Mutating a nanobody against a CENP-V/GFA domain

Near the end of this target's chain sits a phenylalanine that the starting nanobody surrounds with side chains from its CDR3 loop. The target is a CENP-V/GFA domain-containing protein, possibly just one domain of it. All structures and binding outcomes here are computed, not measured.

Target sequence: MATAHYHGSCQCGSVSFEVDADLDHTVICNCSRCKRLGSTLAFAPREKFTLLSGEDKLSEYLFNKHKIHHFFCSTCGIESFAYADGPDGTPMVAVNANCLDGVDPRALKSQAFDGAAA

Starting nanobody: QVQLVESGGGPVEAGGSLRLSCAASGRSLINYLLAWFRQAPGKEREFLSVLYWSGGTVSIADSVKGRFTMSRDPAKITVYLQMNGLKPEDTAVYYCAAMIWVFGYISYKPSNYQDWGQGTQVTVSS

Structure prediction before any mutation:
Amino acid sequence: MATAHYHGSCQCGSVSFEVDADLDHTVICNCSRCKRLGSTLAFAPREKFTLLSGEDKLSEYLFNKHKIHHFFCSTCGIESFAYADGPDGTPMVAVNANCLDGVDPRALKSQAFDGAAA
Amino acid sequence: QVQLVESGGGPVEAGGSLRLSCAASGRSLINYLLAWFRQAPGKEREFLSVLYWSGGTVSIADSVKGRFTMSRDPAKITVYLQMNGLKPEDTAVYYCAAMIWVFGYISYKPSNYQDWGQGTQVTVSS
């Protein structure tokens, strides 16, 4: 799949967003947070991401020397996206593909990343 | 998949220089890390250098710092490894590899790199 436009949300729907993302390049990471989340990650420039609702429902958890801003819904607990800067300073978003409408994450060909050993 | 083709290896005398090239194709390298590894006979693959395609060189191994430099040419979709002051212990097959950058990580492990070139042999004689 090339880059396409997706709608996504947390489980209860309070947090919703749009993103242009390439789901041919998703990642499953085994770091301490990702292994517990079970997330399937797609990365995009932040300019391709729009938060539509639920800014006041987001709780933030800072990880990896406060470089990664994980956002989860304060009502249902689902983390649907995270922010970080790329190595060149470009604002980036990681969306949880499990939260995208019309996407079966079991059909994605995700790359394994060994974040626990990084 | 990113296709990677290394070139520029060969025999060289100790103290000499080589520039390795790795031409990439098959898809956009936005959000990719490109890395150089090497493997000497009977040894595991050794990390040398990694570059974030959009931003430039991110890290270089202490063992080659000051002698090796990584760079890129966006027009040719190519990364380079400039190797100066070559020593017999630099004799190895040199590999180019690529992976998607994952938040918060620069990976030095070969197992995190999904796409690999065929390798190019560098042989340094004394």
């Amino acid at each position: 799949m090339a880059t396409a436009h997706y709608h996504g949300s947390c489980q209860c729907g309070s947090v919703s967003f749009e993103v242009d993302a390439d789901l041919d390049h998703t990642v499953i990471c085994n770091c301490s947070r990702c292994k517990r989340l079970g997330s399937t990650l797609a990365f995009a420039p932040r300019e391709k991401f729009t938060l539509l609702s639920g800014e006041d429902k987001l709780s933030e958890y800072l990880f990896n020397k406060h470089k990664i801003h994980h956002f989860f819904c304060s009502t249902c607990g689902i983390e649907s996206f995270a922010y970080a800067d790329g190595p060149d300073g470009t604002p980036m978003v990681a969306v949880n593909a499990n939260c995208l409408d019309g996407v079966d994450p079991r059909a994605l060909k995700s790359q394994a990343f060994d974040g626990a050993a990084a | 998949q990113v296709q990677l083709v290394e070139s520029g290896g060969g025999p060289v005398e100790a103290g000499g220089s080589l520039r390795l090239s790795c031409a990439a194709s098959g898809r956009s390298l936005i959000n990719y890390l490109l890395a150089w590894f090497r493997q000497a006979p009977g040894k595991e693959r050794e990390f040398l250098s990694v570059l974030y395609w959009s931003g430039g060189t991110v890290s270089i191994a202490d063992s080659v710092k000051g002698r090796f430099t990584m760079s890129r040419d966006p027009a040719k979709i190519t990364v380079y490894l400039q190797m100066n002051g070559l020593k017999p212990e630099d004799t190895a097959v040199y590999y180019c590899a690529a992976m998607i950058w994952v938040f918060g990580y620069i990976s030095y492990k070969p197992s995190n790199y999904q796409d690999w070139g065929q390798g190019t042999q560098v042989t340094v004689s004394s």

Numbering runs sequentially along each chain, with no antibody scheme. That phenylalanine is target F113. Each mutant is compared with the parent sequence, meaning the best design so far, and every mutation is in the nanobody.

1. I100→N changes a CDR3 isoleucine that rests against target H25 and Q111. Predicted affinity decreases. The asparagine keeps H25 but loses Q111, while nanobody W101 picks up target D85. A polar side chain may cover this spot less well. The parent sequence stays.

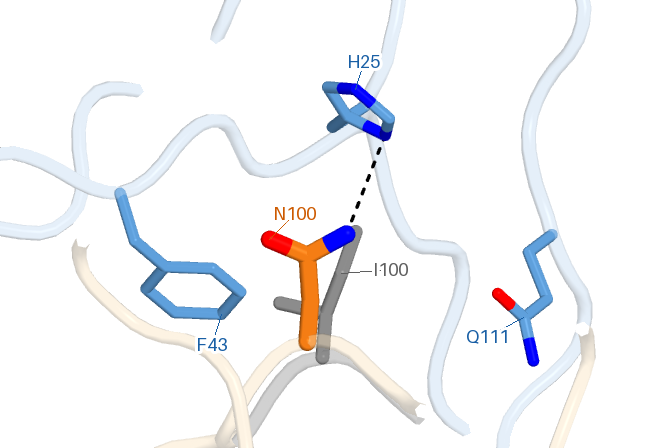
I100→N near target H25, F43 and Q111, with the old side chain in gray, the new one in orange and target residues in blue. Each close-up shows one of several predicted models, with close polar atoms joined by dashes; the text follows the consensus of the predictions, so the two can differ.

2. N112 in CDR3 touches target F113 and D114 and hydrogen-bonds to the D114 backbone. With N112→E, the mutant ranks worse and is dropped. Glutamate still reaches F113, but the hydrogen bond goes, as does the contact between nanobody K109 and target A117. Placing a negative charge close to D114 probably adds repulsion.

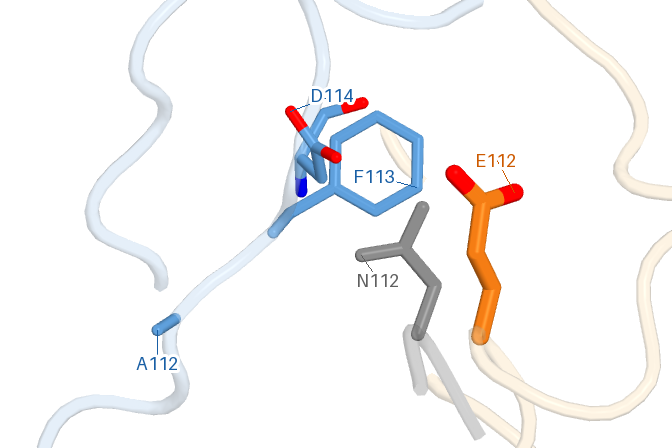
N112→E beside target A112, F113 and D114.

3. Y105→R replaces a CDR3 tyrosine lying against target F113, G115 and A118. Predicted affinity decreases sharply, and the mutation is discarded. The complex cannot be modelled reliably, so there are no new contacts to read. A flexible, charged arginine is plausibly a poor substitute for a ring on this nonpolar patch.

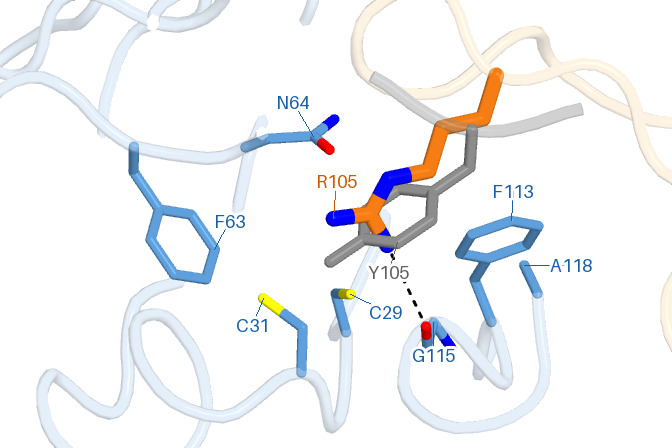
Y105→R with target N64, F113, G115 and A118 among the surrounding residues.

4. N112→D swaps the amide that bonds to the target D114 backbone for an acid of nearly the same shape. The parent sequence stays, as this mutant ranks worse. Aspartate touches only target F113. Nanobody G104 also loses its backbone hydrogen bond to target N64, and nanobody K109 leaves target A117. Neither acid can donate a hydrogen bond as asparagine does, which may explain both results.

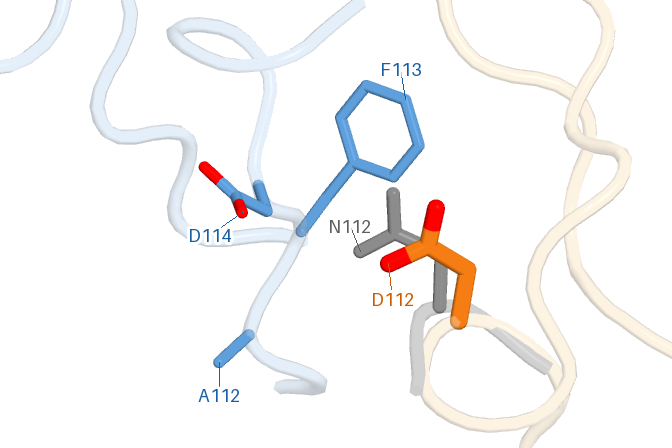
N112→D beside target A112, F113 and D114.

5. In CDR2, Y52 leans on target P87 and D88, and Y52→K puts a positive charge there. The mutant ranks far worse and is set aside. No dependable binding arrangement emerges. Although lysine could in principle pair with D88, the loss of an aromatic face against the proline likely matters more.

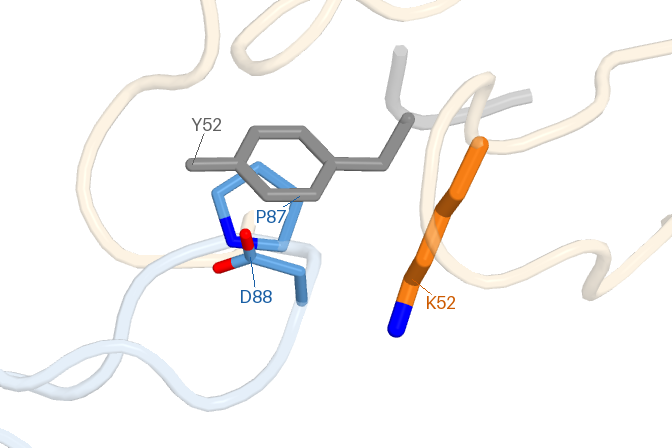
Y52→K next to target P87 and D88.

6. I30→S shrinks a CDR1 residue that has no consistent contact with the target. Predicted affinity is essentially unchanged, and the parent sequence keeps isoleucine. Serine makes no lasting contact either, so there seems to be little to lose or gain in this exchange.

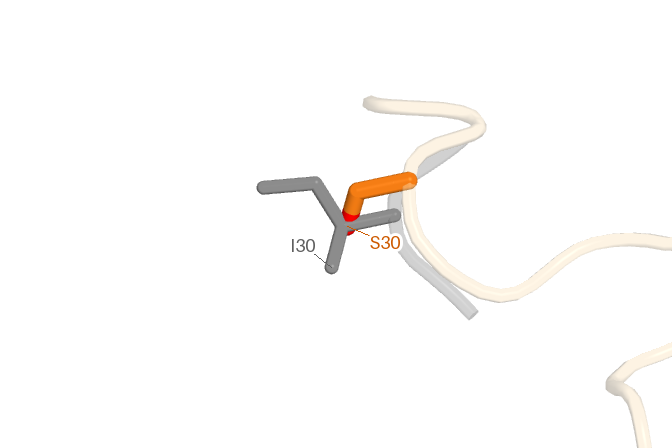
I30→S, with no target residue near enough to be drawn.

7. CDR3's F103 sits in a largely hydrophobic pocket formed by target F43, I68, A82, Y83, A84, M92, V93 and A94. F103→Y adds a hydroxyl to its ring. Predicted affinity increases, making this the new parent sequence. The tyrosine keeps F43, I68, A84 and A94, leaves the others and reaches target L41. Around target F43, nanobody W101 moves in, V102 moves off and N31 gains a hydrogen bond to the backbone. W101 also meets target D85. The hydroxyl has no evident bonding partner, so the benefit may come from how the loop resettles.

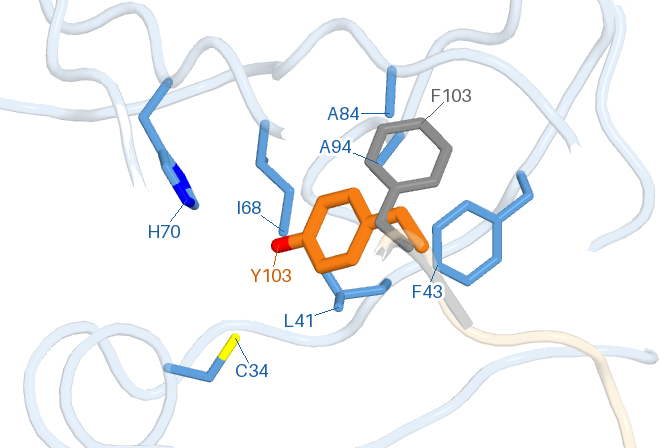
F103→Y among target C34, L41, F43, I68, H70, A84 and A94.

8. R27→D reverses the charge of a CDR1 residue that, in the current parent sequence, touches target H25 and hydrogen-bonds to the backbone of target D24. The mutant ranks better, and D27 is carried forward with Y103. Aspartate hydrogen-bonds to H25, though nanobody N31 loses its bond to target F43. A short acid may be a better partner for the histidine than a long, basic arginine.

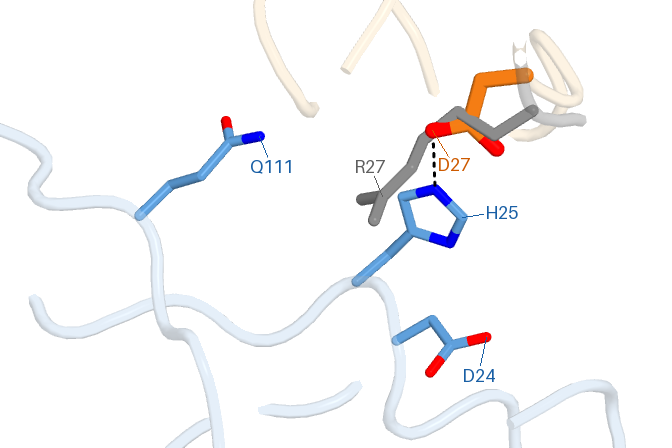
R27→D near target D24, H25 and Q111.

9. Y103→R alters the residue enclosed by target L41, F43, I68, A84 and A94. A large decrease in predicted affinity follows, so tyrosine stays. The mutant has no trustworthy bound structure. Burying a charge among these hydrophobic side chains is probably too costly.

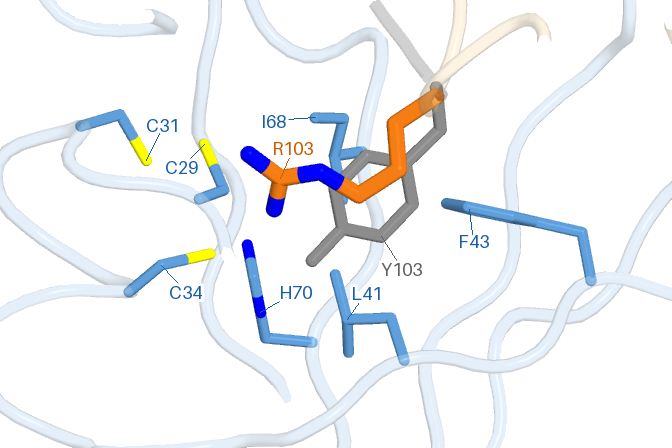
Y103→R with target C34, L41, F43, I68 and H70 among its neighbors.

10. Y103→P puts proline in place of the same tyrosine, with its contacts to target L41, F43, I68, A84 and A94. This mutant ranks far worse and is rejected. Its position on the target is too uncertain to describe. Proline is presumably too short to fill the pocket and may bend CDR3, so being uncharged does not seem to be enough.

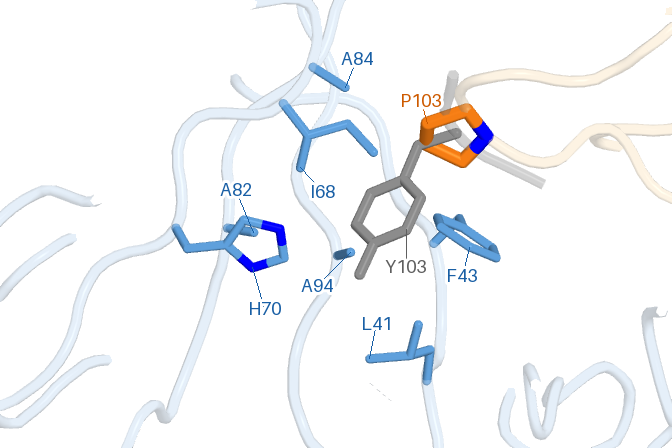
Y103→P among target L41, F43, I68, H70, A82, A84 and A94.

11. D27 hydrogen-bonds to target H25, and D27→Y offers that histidine an aromatic ring. Predicted affinity decreases, leaving aspartate in place. Tyrosine touches H25 without bonding to it. Farther off, nanobody K109 loses target A117, and nanobody Q114 loses a hydrogen bond to the target A112 backbone. Together with the arginine comparison, this suggests H25 prefers a compact acid to a bulky neighbor.

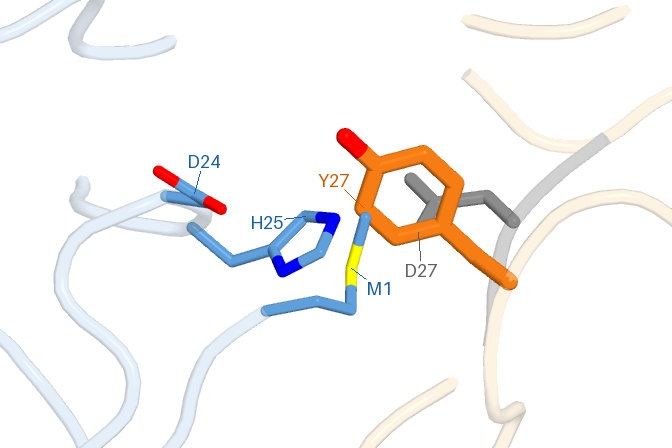
D27→Y near target M1, D24 and H25.

12. S107→M lengthens a small CDR3 residue that now touches target F113. The mutant ranks worse and is not kept. Methionine finds no stable contact, and nanobody I106 slips off target P87, although nanobody V102 regains target F43. The longer side chain may not fit where serine does.

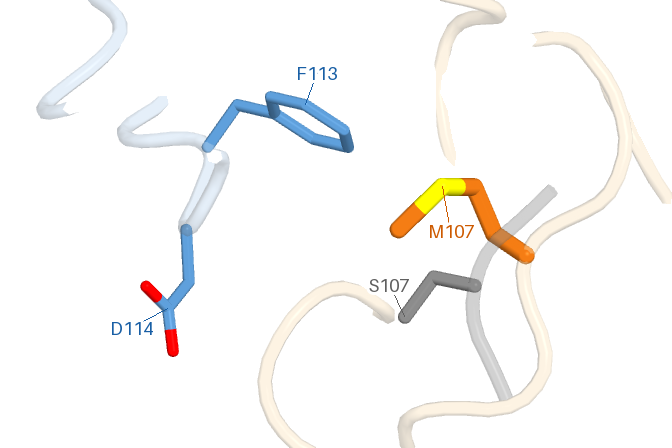
S107→M beside target F113 and D114.

13. I30→F places an aromatic ring at the CDR1 position where isoleucine still has no regular target contact. Predicted affinity increases, and F30 joins D27 and Y103 in the parent sequence. The ring lies against target A44, P45 and M92, while nanobody Q114 loses its bond to the target A112 backbone. Phenylalanine apparently reaches a nonpolar patch that both isoleucine and serine miss.

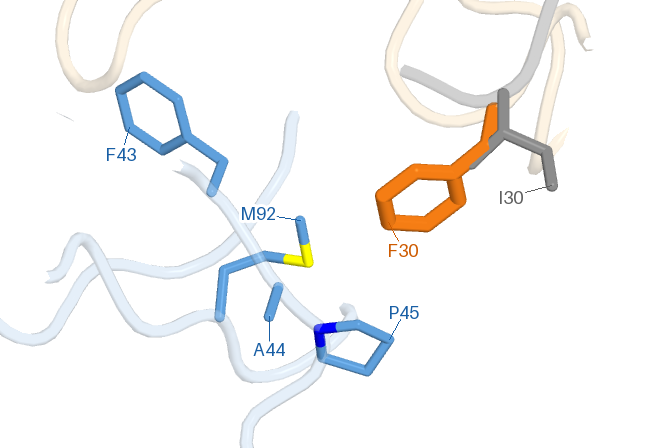
I30→F near target F43, A44, P45 and M92.

14. G55 in CDR2 only grazes target D88. With G55→L, the mutant ranks far worse, so glycine remains. Leucine presses against D88, and nanobody F30 loses target M92. These changes hardly explain so large a drop. A greasy side chain may sit badly against the acid, or the loop may need glycine's backbone freedom.

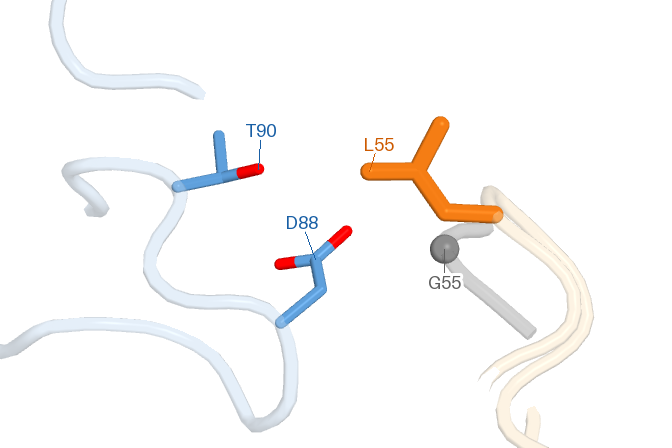
G55→L next to target D88 and T90.

15. Y52→E puts an acid in place of the tyrosine against target P87 and D88. Predicted affinity decreases steeply, and the parent sequence is retained. Glutamate holds P87 but not D88. Elsewhere, nanobody F30, Y32 and Y105 lose target A44, H25 and G115 respectively, while nanobody V102 gains target F43. Repulsion from D88 may contribute, but since lysine also ranks far worse, the missing ring is the likelier shared cause.

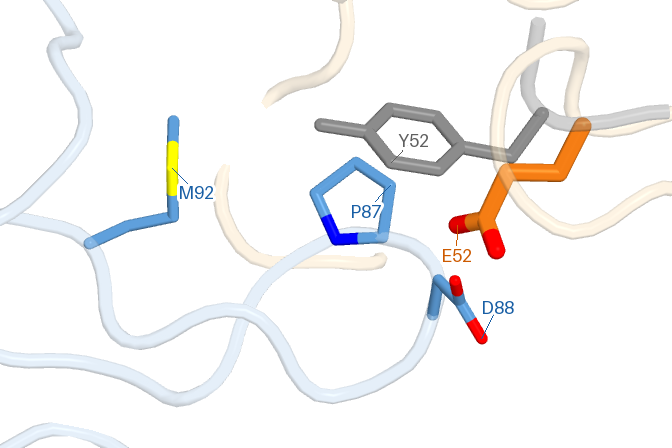
Y52→E near target P87, D88 and M92.

16. I100→N returns in the updated parent sequence, where isoleucine touches target H25, V27 and Q111 and makes a backbone hydrogen bond with Q111. This time the mutant ranks about the same, and isoleucine is kept. Asparagine again touches only H25. The contacts do not explain why the earlier penalty disappears, but the cost of this mutation seems to depend on the rest of the sequence.

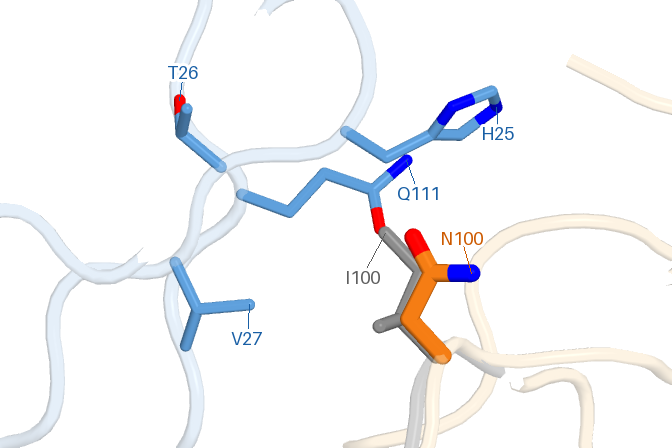
I100→N near target H25, T26, V27 and Q111.

The best design overall carries R27→D, I30→F and F103→Y. It ranks far better than the starting nanobody, and its predicted interface is moderately confident.

Final nanobody: QVQLVESGGGPVEAGGSLRLSCAASGDSLFNYLLAWFRQAPGKEREFLSVLYWSGGTVSIADSVKGRFTMSRDPAKITVYLQMNGLKPEDTAVYYCAAMIWVYGYISYKPSNYQDWGQGTQVTVSS

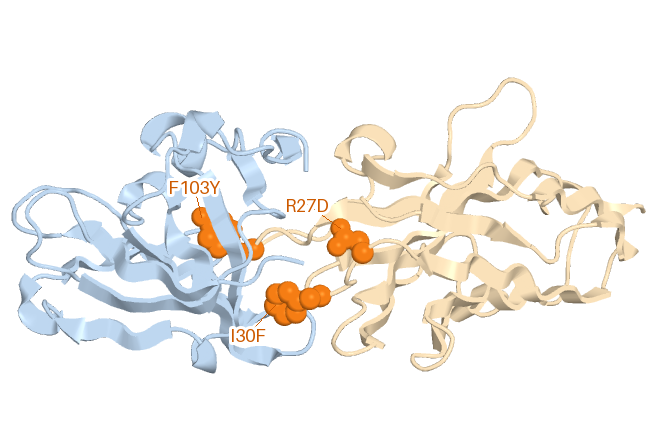
The whole final complex, with the target in pale blue, the nanobody in pale orange and side chains that differ from the start as orange spheres.

For this target, the predictions favor aromatic rings on several nonpolar surfaces. Nanobody position 103 fills the pocket of target L41, F43, I68, A84 and A94, with tyrosine preferred to phenylalanine. Nanobody Y105 covers target F113, G115 and A118, Y52 meets target P87 and D88, and F30 extends the interface to target A44, P45 and M92. Nanobody M99, W101 and V102 also line the interface, but are untested.

At the polar contacts, the predictions favor aspartate at nanobody position 27 for target H25, and asparagine at 112 for the target D114 backbone. Nanobody G55 and S107 appear best left small, while the case for isoleucine at 100 is weaker and depends on context. The nanobody changes they argue against most strongly are arginine at 103 or 105, proline at 103, either charge at 52 and leucine at 55. Acids at 112, tyrosine at 27 and methionine at 107 carry smaller predicted penalties.